Side-chain substitutions in a minibinder against photoactive yellow protein

The target is photoactive yellow protein from Longimicrobium.

Target sequence: MNNRISALSSCVLCDSPLAGNGTGGQIGFCLNCAGELGMMPVEDLMGLTADDLDLLPFGFVTVDDAGVVEAFNAFEERLSGLQAARVLGRSFFRDVAPCTAVQEFEGRYRAMVERGEAGMDRFRYLFRFKSGERLVQITMTYMPDKKKGVLIVRNLDRA

Starting binder sequence: NNSSNPGGRLSLLDRFIIVVIKNAIKEVKDPETRRELERILEAYKRDPGGSKRRFRRLIRNANLSDDMRRRLRGRLERAVALVEASARRR

In silico complex, binder last:
């Protein structure tokens, strides 16, 4: 009985057991299903409600040309320890995630904006939070017709 | 109404359902069952807007074992519950 109550939660979409009891039964997706959902076209993600974006098993952040945050979902809140209400309207690279104010991250975005062309770049990055470091995969997309950047942040750490 | 949604926008539940079907395809060893699941996936993608009702109908009408139907239905119901719980928190 006690083992079943404290047992590993299973992935909502495939029943694979989840390592550890990370979020106390919140949203449970294995890395494979999170990866599949992370392949969703950016256009489809942009059409989701804020409540739906908060269900995603990856970070969803949007910025304008200047890097000012326009969207910041619940997964990113948990990953960063920051609240969307306090980061909306602030510079992502200067104020929200200063570890990204480097050529290898911000520089990629600035180059896309400067070119003024649609672009996508996917890379791994080590985020440094007060609670520790997190290895993530970033999918960075620039949409020049909307003057908007989209960051998809997939946590690669398996606890 | 669902087949006439030319915007191509899939709901979150539609995306969950697509992943459920893709997972089943990866899990199955029987080639005939795999081909049937691939047909279901393509049929769902062409006309997704029915979401849970359409998925249930596709599963019911397909040549699948009772065990496979039960697993797919269970995963569908959990995905629906997650989306509905989120909507209620608004």
């Amino acid at each position: 009985m006690n083992n079943r109550i404290s047992a590993l939660s299973s992935c909502v979409l495939c029943d694979s057991p989840l390592a550890g009891n990370g979020t106390g039964g919140q949203i449970g997706f294995c890395l494979n299903c999170a990866g599949e959902l992370g392949m969703m076209p950016v256009e489809d993600l942009m059409g989701l409600t804020a409540d739906d974006l908060d269900l995603l098993p990856f970070g969803f952040v949007t910025v304008d040309d200047a890097g000012v945050v326009e969207a910041f979902n619940a997964f990113e809140e948990r990953l960063s320890g920051l609240q969307a209400a306090r980061v909306l309207g602030r510079s992502f690279f200067r104020d929200v995630a200063p570890c990204t104010a480097v050529q290898e991250f911000e520089g990629r975005y600035r180059a896309m904006v400067e070119r003024g062309e649609a672009g996508m770049d996917r890379f791994r990055y080590l985020f440094r939070f007060k609670s520790g470091e997190r290895l993530v995969q970033i999918t960075m997309t620039y949409m020049p017709d909307k003057k908007k950047g989209v960051l998809i942040v997939r946590n690669l750490d398996r606890a | 109404n669902n087949s006439s949604n030319p915007g191509g926008r899939l709901s979150l539940l539609d995306r969950f359902i697509i992943v459920v079907i893709k997972n089943a395809i990866k899990e199955v060893k029987d080639p005939e069952t795999r081909r049937e699941l691939e047909r279901i996936l393509e049929a769902y993608k062409r006309d997704p807007g029915g979401s849970k009702r359409r998925f249930r109908r596709l599963i019911r009408n397909a040549n699948l074992s009772d065990d496979m139907r039960r697993r797919l239905r269970g995963r569908l119901e959990r995905a629906v519950a997650l989306v509905e719980a989120s909507a209620r928190r608004r």

All structures and outcomes here are computed predictions, with no measurement of affinity behind them.

The first trial combines V20E and N23Q in the binder's first helix, and the pair is predicted to be strongly deleterious. In the starting design, V20 rests against target L13, while N23 hydrogen-bonds to the backbone of that leucine and touches target C14. The variant has no reliably modelled binding mode. A carboxylate against a leucine is a plausible cause, but the longer amide at position 23 may share the blame. The starting design remains the current lead.

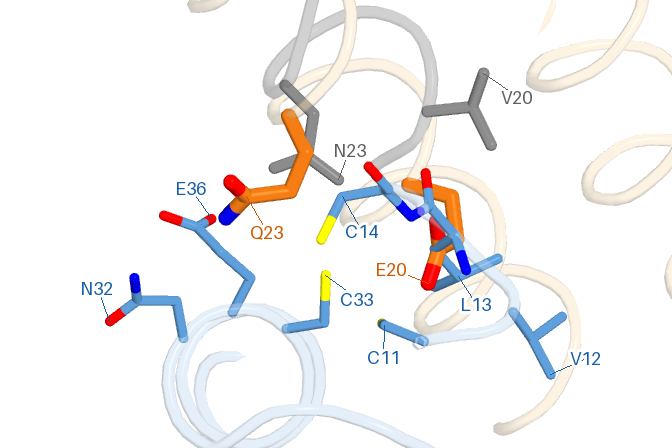
V20E and N23Q near target L13 and C14, with the variant laid onto the earlier pose, old side chains gray, new ones orange and target residues blue. Throughout, dashed lines are the polar contacts of just the one model drawn; a bond that most other predictions lack is treated as absent in the text.

In the second trial, N23F with S86V is predicted to be deleterious. The phenylalanine lies against target C14, N32 and C33, but its ring cannot make the asparagine's hydrogen bond to L13. In the binder's fourth helix, valine touches target D51 and L55 while giving up the serine's bond to the D51 backbone. Either exchange of polar bonding for nonpolar bulk could be responsible, and neither is kept.

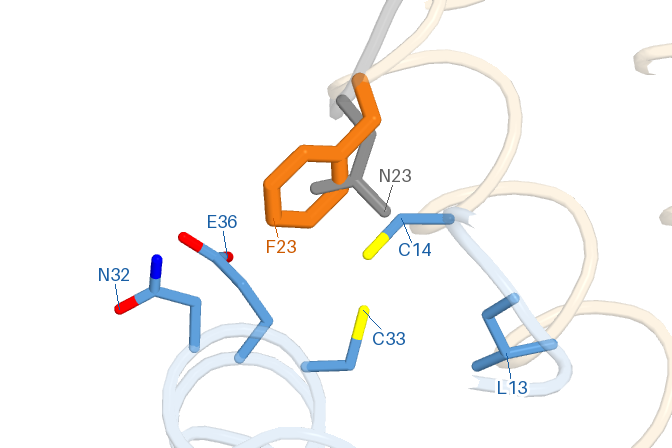
N23F beside target L13, C14, N32 and C33.

A strongly deleterious effect is predicted for the third trial, L12Q with K22E. Binder L12 ordinarily sits against target D52 and L55, and binder K22 forms a salt bridge with target E36. The variant cannot be placed with confidence. Glutamine makes a greasy contact polar, and glutamate would face a like charge, so both are reasonable suspects.

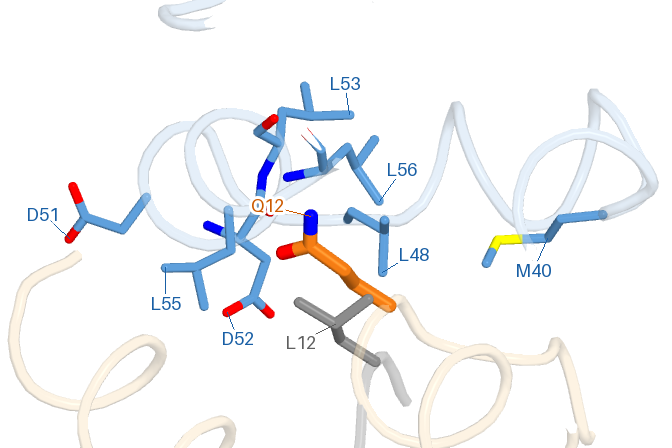
L12Q near target D52 and L55, with the variant overlaid on the earlier pose.

The fourth trial, R9E with A79E, is also predicted to be strongly deleterious. Binder R9, in a loop, only grazes target E43 and D44, and binder A79 is just within reach of target V12 and L13. Again no dependable complex emerges. Such faint contacts explain little, although one new carboxylate could be repelled by the acidic pair and the other could crowd a hydrophobic surface.

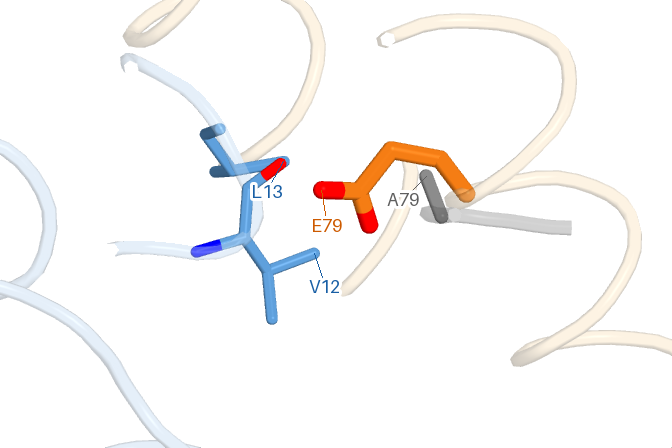
A79E near target V12 and L13, with the variant overlaid on the earlier pose.

R75K, the fifth trial, is predicted to be deleterious. From the binder's fourth helix, the arginine lies along target L13, C14 and D15, hydrogen-bonding to the C14 backbone and pairing with the D15 carboxylate. Lysine retains only a contact with C14, and binder N23 loses its bond to L13 as well. Since the charge is unchanged, the likely advantage of arginine is its broad guanidinium group, which can serve several partners at once. R75 stays.

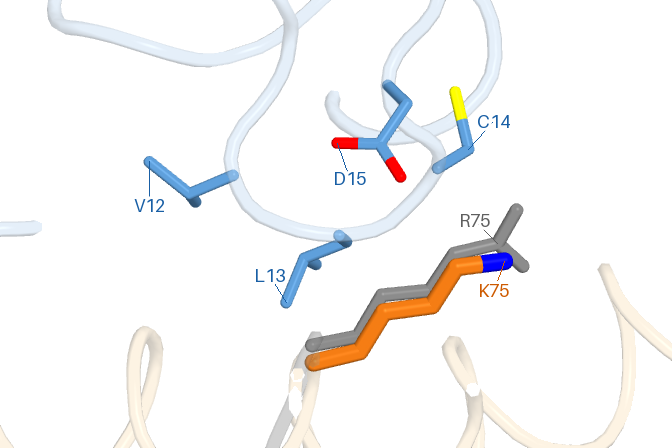
R75K beside target L13, C14 and D15.

For the sixth trial, E27R, the prediction is neutral. The binder's glutamate hardly reaches target C14, whereas arginine rests on it and hydrogen-bonds to its backbone and to target S16. Binder R78 gains a contact with target V12, but N23 loses its bond to L13. The gains and the loss may cancel, and the starting design is still the current lead.

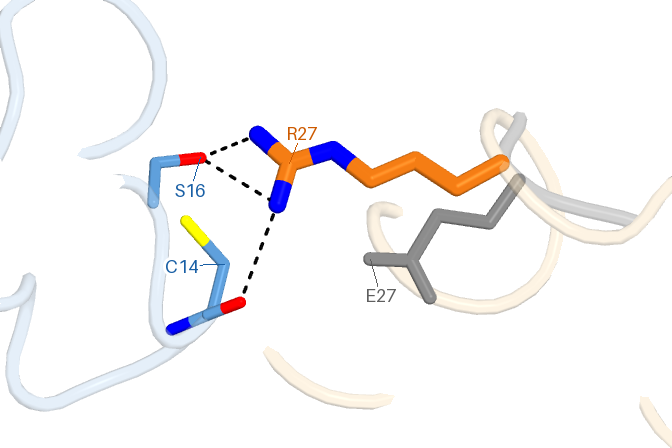
E27R beside target C14 and S16.

The seventh trial makes R15Y, which is predicted to be beneficial. The arginine, in the binder's first helix, touches target M40 and forms a salt bridge with target D44. Tyrosine covers M40, P41 and D44 and replaces the salt bridge with a hydrogen bond to D44, while binder R75 loses some packing against D15. An aromatic ring with a hydroxyl seems well suited to a spot where methionine and proline adjoin a carboxylate. This variant becomes the current lead.

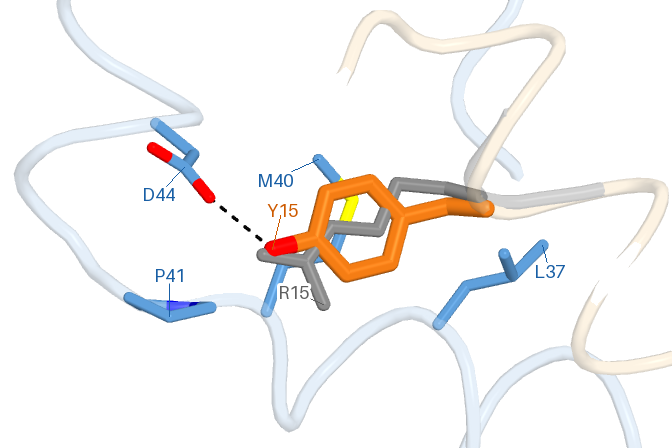
R15Y beside target M40, P41 and D44.

K26R is predicted to be neutral in the eighth trial. Either side chain reaches from the binder's first helix to form a salt bridge with target E36, and the only gain is a contact between binder R9 and target G47. Unlike position 75, this site appears indifferent to which basic residue it carries. The lysine is retained.

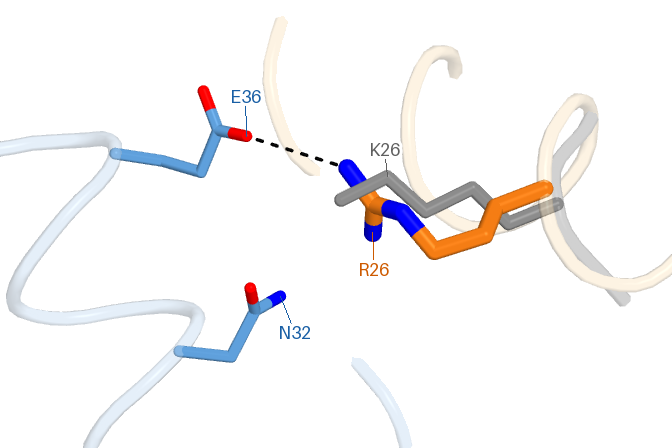
K26R near target N32 and E36.

In the ninth trial, F16I and L82I together are predicted to be strongly deleterious. Binder F16 spans target L13, F29 and L37, but isoleucine only brushes L13. Binder L82 touches target I5 and F29 in the current lead, and its replacement meets V12 instead. Binder V20 also loses L13, though R9 gains G47. Both new residues are hydrophobic, which suggests a problem of size and shape. The vacated aromatic site is the more conspicuous loss, but its share cannot be separated, and both substitutions are dropped.

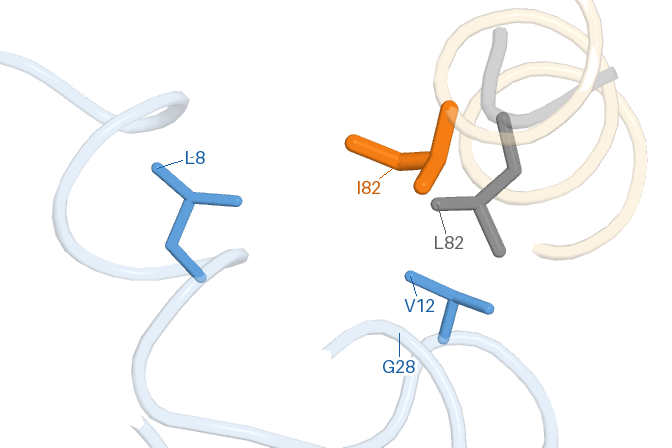
L82I near target L8, V12 and G28, with the old binder laid onto the new pose.

The tenth trial pairs L12E with V20A and is predicted to be strongly deleterious. No trustworthy arrangement on the target is found. Glutamate would put a negative charge where binder L12 meets target D52 and L55, and alanine would shorten the side chain that rests on target L13. Either could undermine the first helix's hold, and the current lead is unchanged.

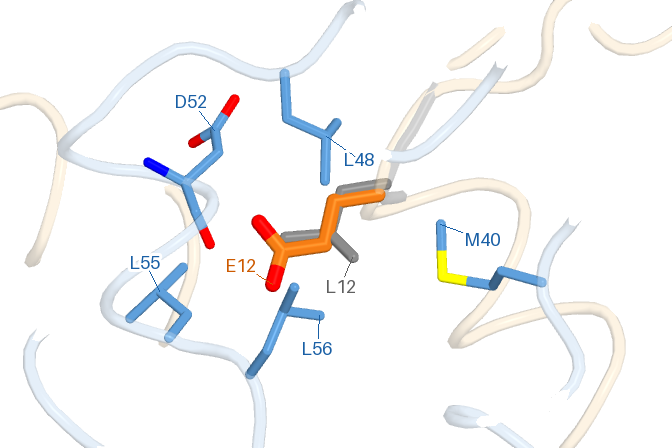
L12E near target L48, D52 and L55.

A neutral result is predicted for R90W, the eleventh trial. The binder's terminal arginine forms a salt bridge with target D51, which tryptophan scarcely touches. Neighbouring binder R89 takes over the bridge, probably making up for the loss. The substitution is not adopted.

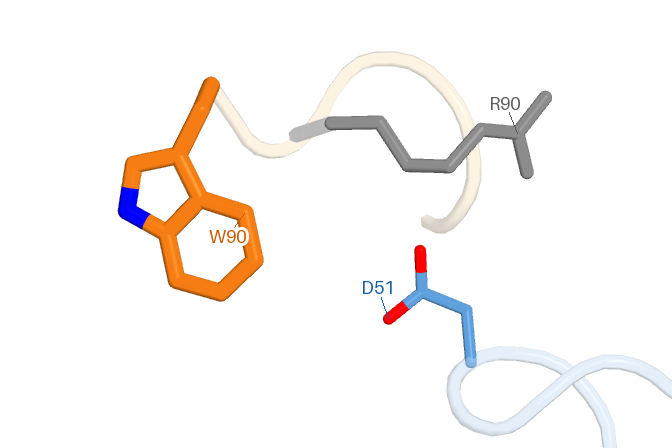
R90W near target D51, with the old binder laid onto the new pose.

The twelfth trial, T33A with S86A, is predicted to be beneficial. Position 33, in the binder's second helix, has no lasting contact with the target before or after. In the current lead, S86 touches only target L55, while alanine fits against both D51 and L55. Binder R75 regains its packing on D15, and K26 loses its bridge to E36. A snug methyl group at position 86 may help, as may alanine's preference for helices at either site, but the credit cannot be divided. Both substitutions enter the current lead.

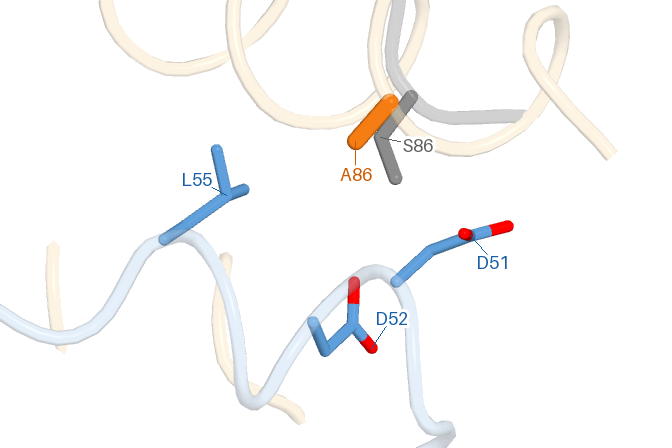
S86A beside target D51, D52 and L55.

R60E, the thirteenth trial, is predicted to be neutral. Neither residue at this position in the binder's third helix makes steady contact with the target, and the only loss is between binder R9 and target E43. The charge reversal is presumably tolerated because it lies away from the interface. It is not carried forward.

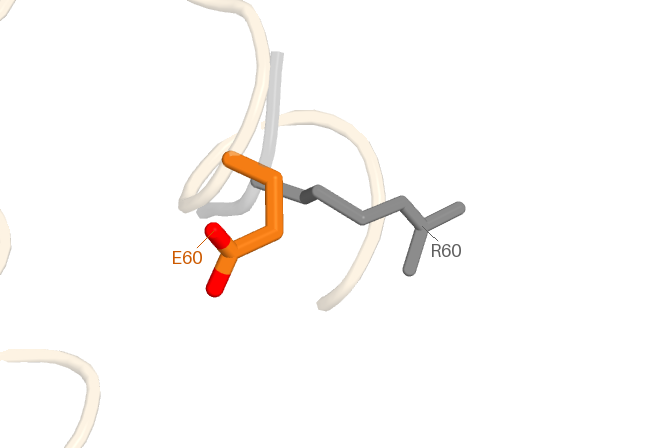
R60E, with no target residue near enough to be drawn.

For L12S with N23Q, the fourteenth trial, the predicted effect is strongly deleterious. Serine still touches target D52 and L55 and adds a hydrogen bond to the D52 backbone. Glutamine meets target C14 and C33 but lacks the bond to L13. The binder shifts, so that its K26 reaches E36 and its V83 reaches L55, while R9 leaves E43 and D44 and Y15 leaves P41. The new contacts apparently do not repay the disturbed fit, and the current lead stands.

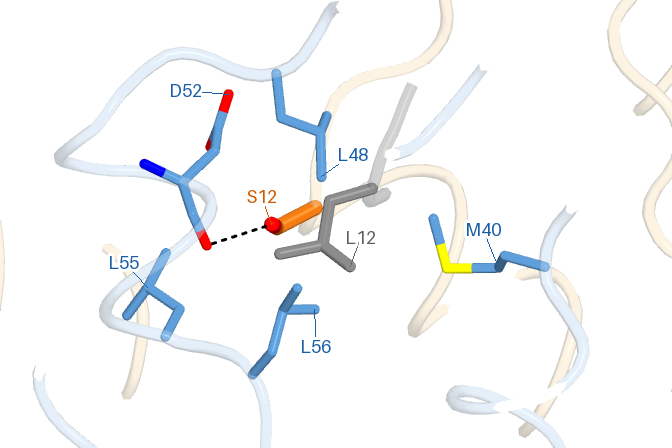
L12S near target L48, D52 and L55.

In the fifteenth trial, R71K is predicted to be deleterious. The arginine, in the binder's fourth helix, is at the very edge of contact with target D15, and lysine makes no steady contact at all. Binder A86 also loses its packing on target D51. These small differences do not clearly explain the result. R71 is kept.

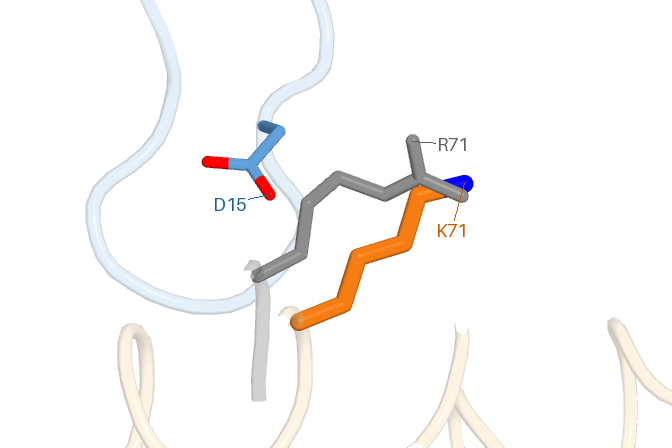
R71K near target D15.

The best design overall carries R15Y, T33A and S86A. It is predicted to be a large improvement on the start, with a confidently modelled interface.

Final binder sequence: NNSSNPGGRLSLLDYFIIVVIKNAIKEVKDPEARRELERILEAYKRDPGGSKRRFRRLIRNANLSDDMRRRLRGRLERAVALVEAAARRR

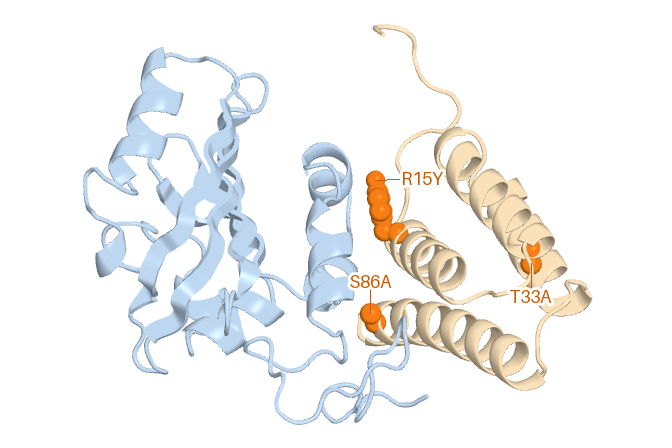
The final complex, with the target pale blue, the binder pale orange and the side chains that differ from the start as orange spheres.

Against this target, the predictions favor a hydrophobic face on the binder's first helix: L12 against target D52 and L55, an aromatic F16 against L13, F29 and L37, and V19 and V20 around L13. Tyrosine is preferred to arginine at position 15, where it covers target M40 and P41 and bonds to D44. Binder N23 supplies a backbone hydrogen bond to L13, and alanine at 86, tested only alongside T33A, suits the space by target D51 and L55.

Basic binder residues meet the surrounding acids, with R9 near E43 and D44, K22 at E36, R75 and R78 at D15, and R90 at D51. Arginine is favored over lysine at 75 and 71, whereas positions 26, 27, 60 and 90 tolerate the substitutions tried. The predictions argue against polar residues at 12, glutamate or alanine at 20, isoleucine at 16 and 82, larger side chains at 23, and new acids at 9, 22 and 79, though each of these warnings rests on paired substitutions.